Scientist: The target is an Escherichia coli fimbrial protein: MKKVYVFFILLLCSHACTADIPTEISKDLTVRVNILEPPCILKSITSDVSFGEFSMVDVISGKVVKDVTLGFQNCYTTNNINITFSGQDLSSKDNGLIVKNQDGSPSGILIKLLYSKDGSEIDLSKGYNIEAKKSVITNVMKAKVLPIYDNLVNYRSGDFKSSLGLTIQYN
The starting binder is a nanobody, numbered sequentially along its chain: QVQLQESGGGLVQAGGSLRLSCKASGIISRILYMTWYRQAPGKERELVALIFRSGQLLTVDSVKGRFTISRDNVQNTVYLEMNNLKPEDTAVYYCNARIVGAVASYWGQGTQVTVSS

Backbone model:
Amino acid sequence: MKKVYVFFILLLCSHACTADIPTEISKDLTVRVNILEPPCILKSITSDVSFGEFSMVDVISGKVVKDVTLGFQNCYTTNNINITFSGQDLSSKDNGLIVKNQDGSPSGILIKLLYSKDGSEIDLSKGYNIEAKKSVITNVMKAKVLPIYDNLVNYRSGDFKSSLGLTIQYN
Amino acid sequence: QVQLQESGGGLVQAGGSLRLSCKASGIISRILYMTWYRQAPGKERELVALIFRSGQLLTVDSVKGRFTISRDNVQNTVYLEMNNLKPEDTAVYYCNARIVGAVASYWGQGTQVTVSS
């Protein structure tokens, strides 16, 4: 009987000793992180240009002008930002945006886009190029109202709207 | 492409009259309208009157009834008849020609008008 008790006690101790071993496993963890630069994006745009109330004297005097501002961010790796123009109101013949009366007839008013540096016309058929490689880009175009009709009786008072589509390409 | 030459300025007593001329030369067929502007010392250039290619006229309220714009199509000359002149009319008067559907325009060198009280 004494040998059986000794064997029984040793078996219990062996089982208890094996259950208490904390296993710390140190392994190398390979972490792959691919940090991408943020893309060049359009942050802000003057999407609604209001000329307010104006007279044909104001138009003829060249006083009906508003800024169109585009803001871009994260353009470090972008060489150029190219803008192309489209829309139903775009006239390639006149190099401008046609404005219609409420009844859909021609108003005789044309909207031109201009370079803000020298006030020269942007060729809407060729588009508009912005040099980039900067963190923040603020670019300003001017929108100017011009008359087309050669007499005042063909102009009507009223509310007018026109629209222009911009396609932005980052190169 | 278009050259403009003003003439007819000078010194005149209040209540007097002058006739300004603007002769256009070069490629004039694309002119939409011709305009008289004036600029007093220290002030912005302001519209006075214009004549459209159609012959329709516009005169600003401040000179309406006193100033008359006209054109001679044979001589390609636009006139500004200025009557009942006031000291406030003292300025350099500029002729301008606007091309159809273009932002750019052509300017003359200007002619001085001085109205003494």
């Amino acid at each position: 009987m004494k040998k059986v008790y000794v064997f029984f006690i040793l078996l219990l101790c062996s089982h208890a000793c094996t259950a208490d071993i904390p296993t710390e496993i140190s392994k190398d963890l390979t972490v792959r992180v691919n940090i991408l630069e943020p893309p060049c994006i359009l942050k802000s745009i003057t999407s609604d240009v209001s000329f307010g109330e104006f007279s044909m004297v104001d138009v003829i005097s060249g006083k009906v002008v508003k800024d169109v501002t585009l803001g871009f961010q994260n353009c470090y790796t972008t060489n150029n930002i190219n803008i192309t123009f489209s829309g139903q109101d775009l006239s390639s013949k006149d190099n401008g945006l046609i404005v219609k009366n409420q009844d859909g007839s021609p108003s005789g008013i044309l909207i031109k886009l201009l370079y803000s540096k020298d006030g020269s016309e942007i060729d809407l058929s060729k588009g508009y190029n912005i040099e980039a490689k900067k963190s923040v880009i603020t670019n300003v175009m001017k929108a100017k109202v011009l008359p087309i009709y050669d007499n005042l009786v063909n102009y009507r008072s009223g509310d007018f709207k026109s629209s222009l589509g911009l396609t932005i390409q980052y190169n | 492409q278009v050259q403009l030459q003003e003439s007819g300025g000078g010194l005149v007593q209040a209540g007097g009259s002058l006739r300004l001329s603007c002769k256009a030369s070069g490629i004039i067929s694309r002119i939409l309208y011709m305009t008289w502007y004036r600029q007093a010392p220290g002030k912005e250039r302001e519209l006075v009157a214009l004549i459209f290619r159609s012959g329709q006229l516009l005169t600003v309220d401040s000179v309406k009834g006193r100033f008359t714009i006209s054109r001679d199509n044979v001589q390609n000359t636009v006139y500004l008849e200025m009557n009942n002149l006031k000291p406030e009319d003292t300025a350099v008067y500029y002729c301008n020609a606007r091309i159809v559907g273009a932002v750019a325009s052509y300017w003359g060198q200007g002619t001085q008008v001085t109205v003494s009280s």
Where do they meet?

Colleague: CDR1 and CDR2 cover the target's helical Val57 and Ile60 and its stretch from Pro147 to Leu152. CDR3 reaches target Lys112, Leu114 and Glu121. All structures and binding effects here are a prediction model's presumably reasonable guesses, not measurements.

Scientist: What happens with L50F, F52Y and L58F in CDR2?

Colleague: That variant ranks worse than the start. Positions 50 and 52 keep their partners, but Phe58 touches only target Val57, whereas leucine also reached Leu152. That loss may contribute.

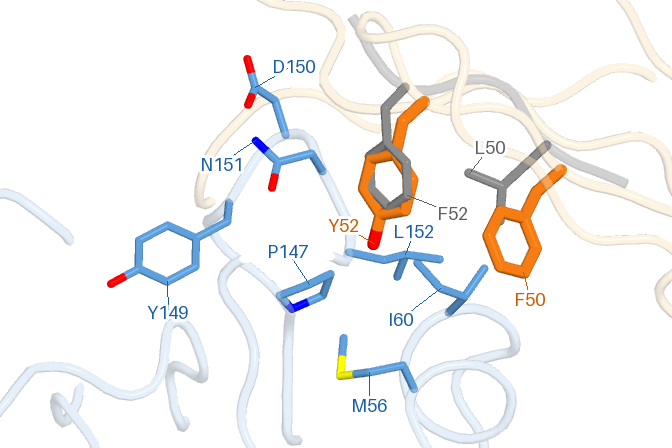
F52Y and L50F near target Ile60 and Leu152, with old side chains gray, new ones orange and target residues blue. Throughout, dashed lines are the polar contacts of just the one model drawn; a bond that most other predictions lack is treated as absent in the text.

Scientist: And Q56S, L58W and V103K?

Colleague: They rank far worse, with no reliable pose. Binder Val103 lay against target Lys112, Leu114 and Glu121; lysine might be repelled by Lys112, and tryptophan might crowd position 58.

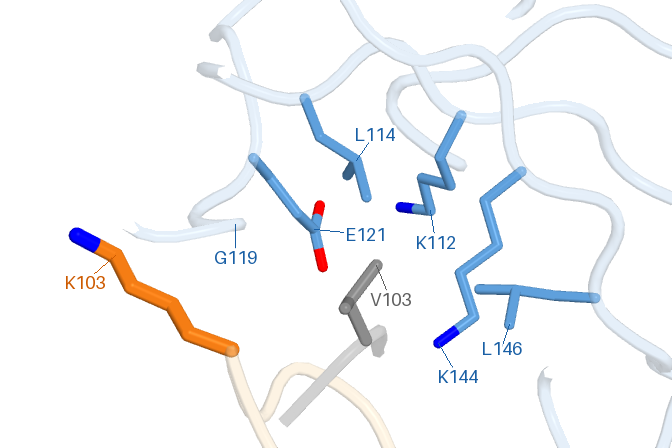
V103K overlaid on the earlier pose, near target Lys112 and Glu121.

Scientist: What about Y33F with Q56S?

Colleague: The pair ranks better and becomes the current lead. In CDR1, Phe33 still meets target Ile60 and Pro147, nonpolar partners that need no hydroxyl. Ser56 packs less than glutamine but retains the hydrogen bond to target Leu152's backbone. Framework Tyr37 loses its bond to Ile60, so the contacts don't explain the gain.

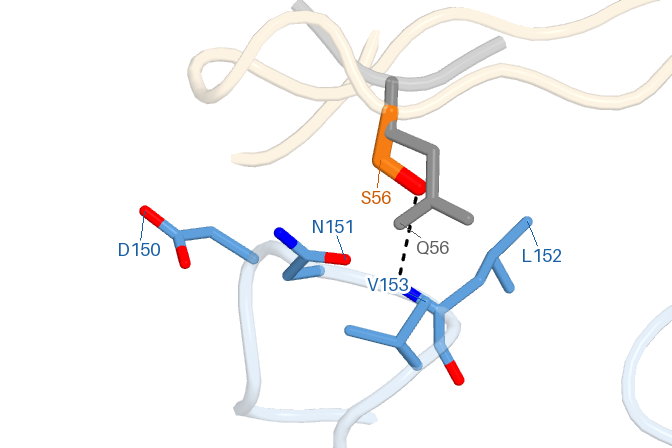
Q56S beside target Asn151 and Leu152.

Scientist: From there, F33Y, F52L and V103T?

Colleague: The calculation strongly disfavors them, and placement becomes uncertain. Binder Phe52 spanned target Ile60, Asp150 and Leu152, which leucine may cover less well. Threonine also makes position 103 more polar.

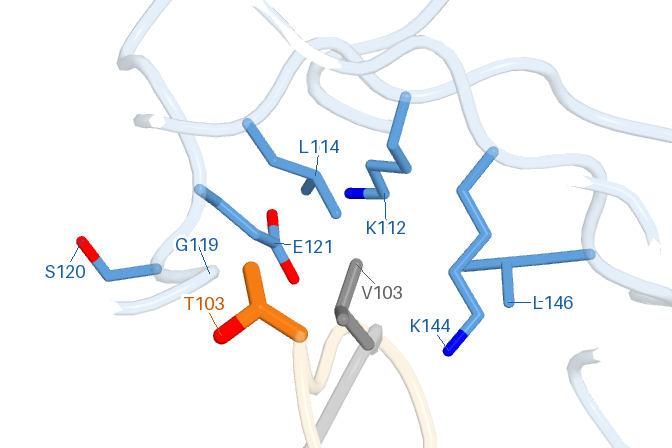
V103T overlaid on the earlier pose, near target Leu114.

Scientist: Suppose F33Y and F52L come with S54D instead?

Colleague: Again a much poorer predicted binder, without a dependable pose. Binder Ser54 hydrogen-bonded to target Asp150's backbone, and aspartate would put like charges together. The shared replacements remain suspects too.

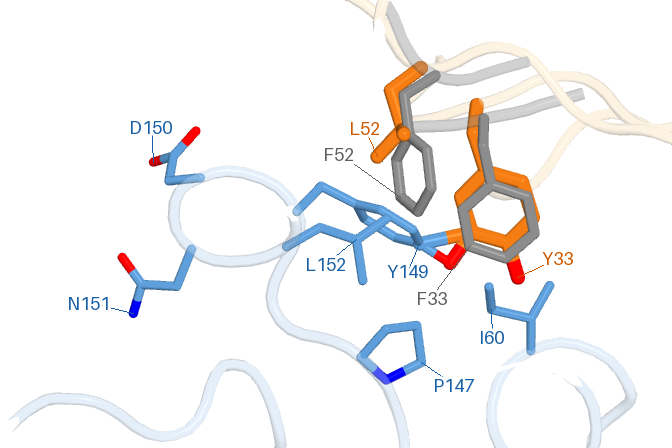
F52L and F33Y near target Ile60, Pro147 and Leu152.

Scientist: How do F33H, S56E and I99Y fare?

Colleague: They rank about level, so the current lead stays. His33 only grazes target Ile60 and Pro147, Glu56 preserves the bond to Leu152, and position 99 makes no lasting contact either way. Elsewhere, binder Arg98 gains a hydrogen bond while Val103 loses one.

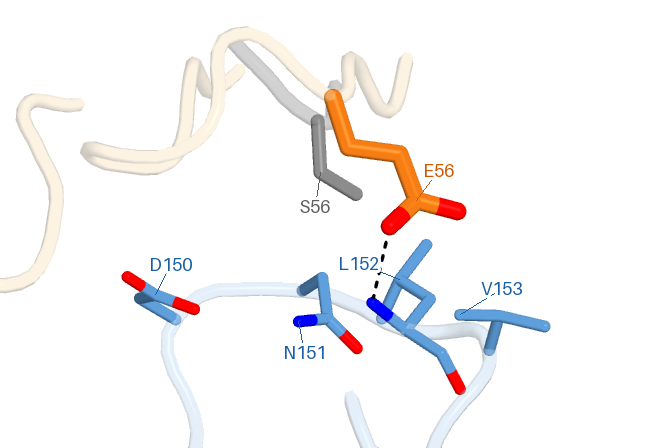
S56E beside target Asn151 and Leu152.

Scientist: What of L32I, F33L and F52Y?

Colleague: They are predicted to weaken binding greatly. Ile32 loses target Ile148, Leu33 loses Pro147, and Tyr52 trades Ile60 for Asn151. New framework contacts apparently cannot offset that thinner nonpolar packing.

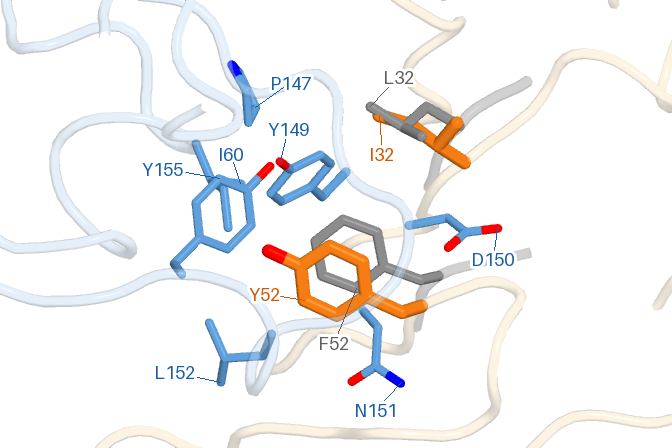
F52Y and L32I near target Ile60, Pro147 and Asp150.

Scientist: And F52A, R98W and G101I?

Colleague: That ranks far worse. Trp98 removes a positive charge near target Lys144 and packs against Gly62 and Leu146. But Ala52 gives up nearly all the ring's contacts, and Ile101 touches target Asp94 instead of bonding to Lys112 through its backbone.

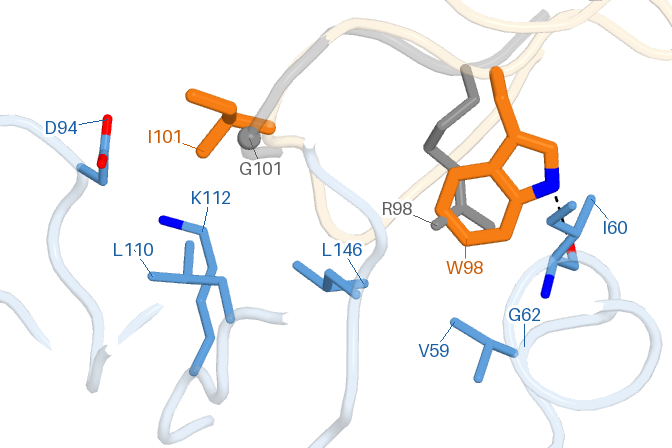
R98W and G101I near target Gly62, Asp94, Lys112 and Leu146.

Scientist: What do F33Y, L50Y and V103F do?

Colleague: They make a poorer predicted binder. Tyr33 keeps its partners, Tyr50 adds target Val57 and Leu152, and Phe103 exchanges Lys112 for Lys144 and Leu146. Binder Leu58 loses Leu152, so the larger rings may displace useful packing.

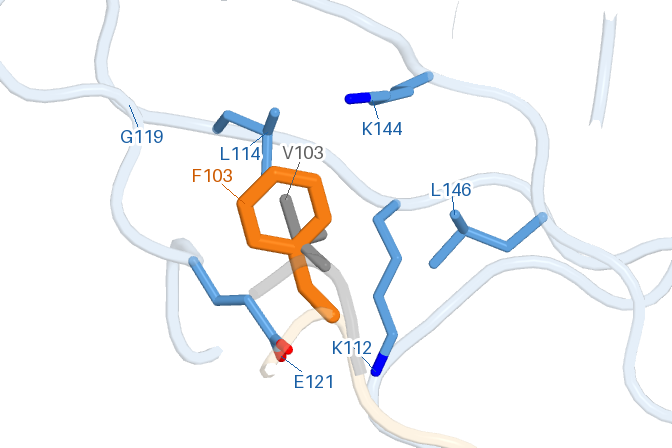
V103F among target Leu114, Glu121, Lys144 and Leu146.

Scientist: How about F33H, V100R and A104N?

Colleague: The calculation favors this variant, which becomes the current lead. In CDR3, Val100 hardly reached target Ile148; arginine packs against it, hydrogen-bonds to its backbone and forms a salt bridge with Asp94. That plausibly drives the gain, though it isn't isolated. His33 retains only Ile60, and position 104 still has no stable partner.

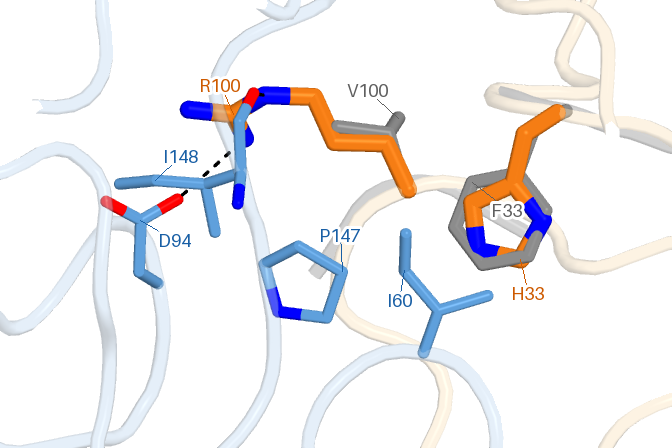
F33H and V100R near target Ile60, Asp94 and Ile148.

Scientist: Then L50I and S54A?

Colleague: The ranking is essentially unchanged, and neither is kept. Ile50 meets target Ile60 as leucine did. Ala54 loses the hydroxyl's hydrogen bond but keeps a backbone-to-backbone bond with Asp150, suggesting the hydroxyl is dispensable here.

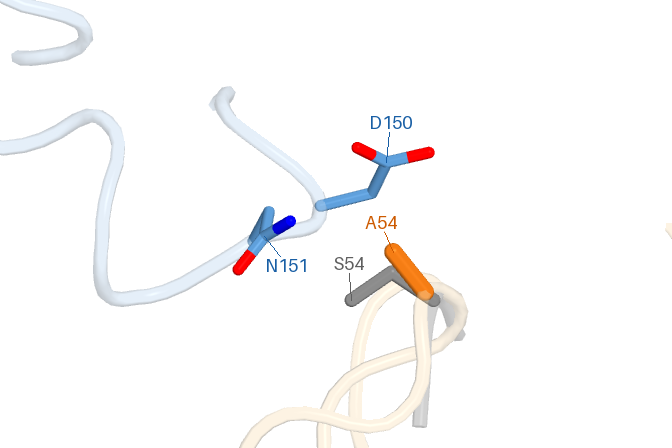
S54A beside target Asp150 and Asn151.

Scientist: What about R30G, L50F and L57I?

Colleague: They are predicted to strengthen binding, giving a new current lead. Phe50 may cover target Ile60 more fully, although it also appeared in a losing combination. Position 30 has no persistent contact before or after, and 57 still just brushes target Leu152. The contacts leave the cause unclear.

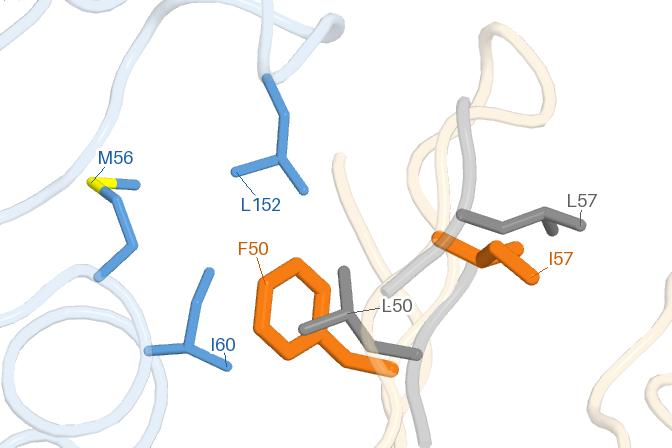
L50F and L57I near target Met56, Ile60 and Leu152.

Scientist: And S54N, S56F and G101I?

Colleague: Those rank far worse, with no trustworthy pose. The serines bonded to the target backbone at Asp150 and Leu152, and the glycine's backbone to Lys112. Added bulk may obstruct such close approaches.

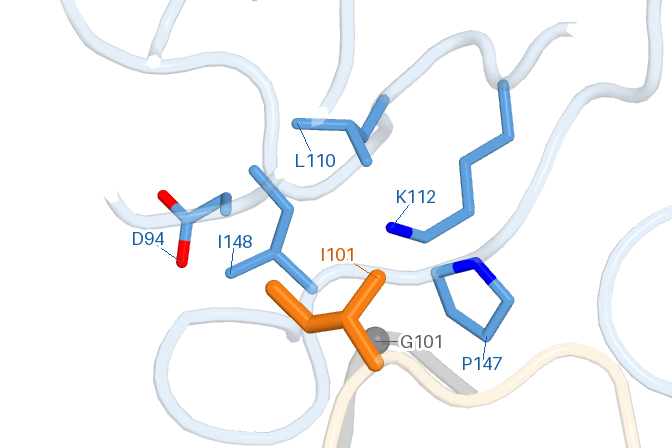
G101I near target Asp94 and Lys112.

Scientist: What happens with L32Y and A102R?

Colleague: The pair is heavily disfavored by the calculation. Tyr32 gains hydrogen bonds to the target backbone from Ile148 to Asp150 but loses Pro147. Arg102, like alanine, scarcely touches Glu121 and Leu146. Binder Val103's backbone bond moves from Lys144 to Glu121, perhaps reflecting a less suitable fit.

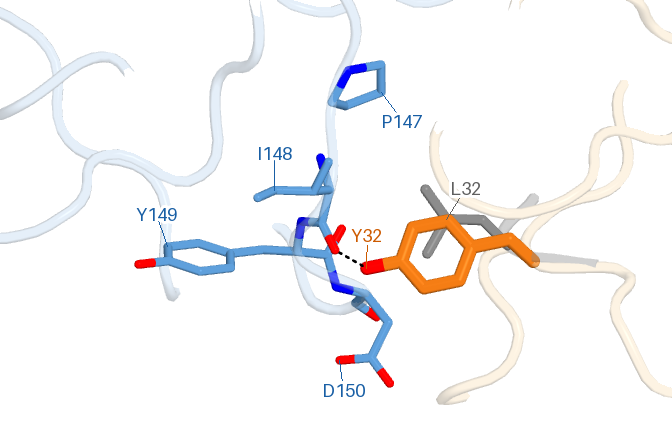
L32Y alongside target Pro147 through Asp150.

Scientist: How about F50R and V103N?

Colleague: Predicted binding is much weaker, and the pose is unresolved. Both put polar groups where hydrophobic side chains met target Ile60 and Leu114, and shedding water there is probably costly.

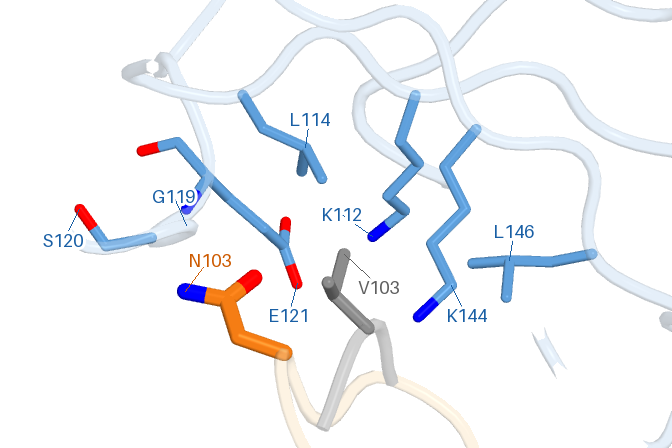
V103N overlaid on the earlier pose, near target Leu114 and Lys144.

Scientist: And restoring starting residues with F50L, S56Q and N104A?

Colleague: That ranks far worse. Leu50 still touches target Ile60, Gln56 keeps the bond to Leu152, and Ala104 makes no regular contact. However, binder His33 loses Ile60 and Val103 loses its bond to Lys144, so the effect may be indirect.

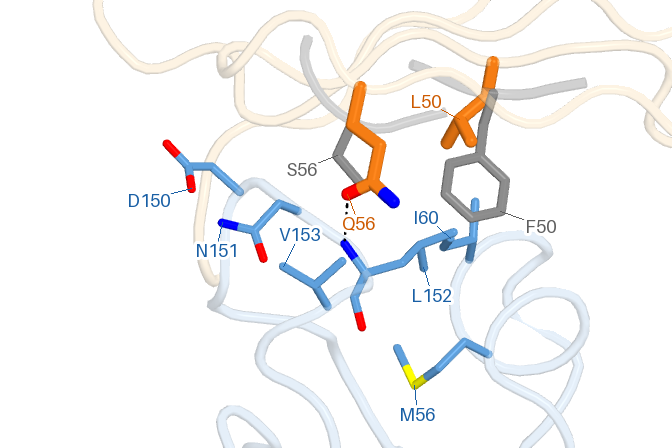
S56Q and F50L near target Ile60, Asn151 and Leu152.

Scientist: What about S56V with V103F?

Colleague: It is a far poorer predicted binder, with no clear placement. Valine lacks serine's hydroxyl for bonding to target Leu152, and phenylalanine may disturb the fit against Lys112 and Leu114.

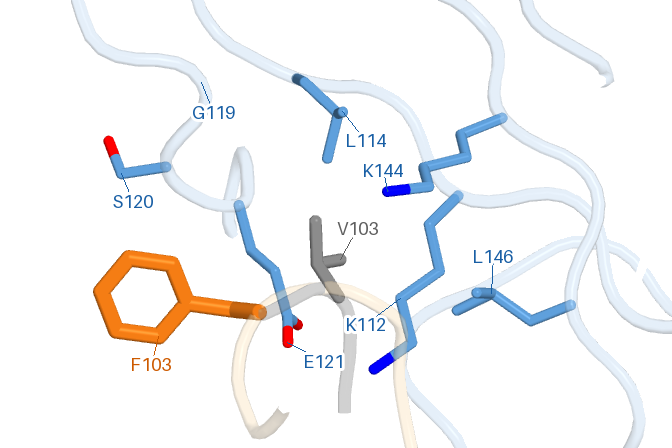
V103F overlaid on the earlier pose, near target Lys112 and Leu114.

Scientist: Which design comes out best overall?

Colleague: The current lead, carrying R30G, Y33H, L50F, Q56S, L57I, V100R and A104N. It ranks far better than the start, with a confidently predicted interface: QVQLQESGGGLVQAGGSLRLSCKASGIISGILHMTWYRQAPGKERELVAFIFRSGSILTVDSVKGRFTISRDNVQNTVYLEMNNLKPEDTAVYYCNARIRGAVNSYWGQGTQVTVSS

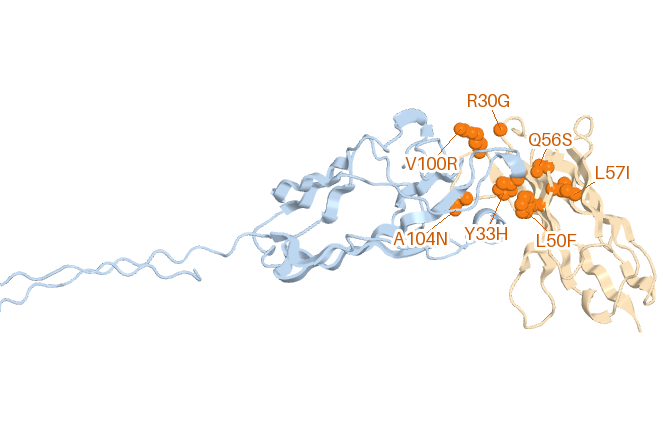
The final complex, with the target pale blue, the binder pale orange and side chains differing from the start as orange spheres.

Scientist: So what does this target want?

Colleague: The predictions favor nonpolar cover over target Val57, Ile60 and Leu152, supplied by binder Leu47, Phe50, Phe52 and Leu58, with His33 alongside and Leu32 against Pro147 and Ile148. They favor small residues at binder position 54 and a hydrogen-bonding side chain, such as serine, at 56. In CDR3, they favor Arg100 reaching target Asp94, Gly101 approaching Lys112, and compact, hydrophobic Val103 against Leu114.

They argue against replacing Phe52, putting polar groups at 50 or 103, or adding large hydrophobic side chains at 56, 58, 101 or 103. Since replacements always came in groups, each of these preferences is an inference.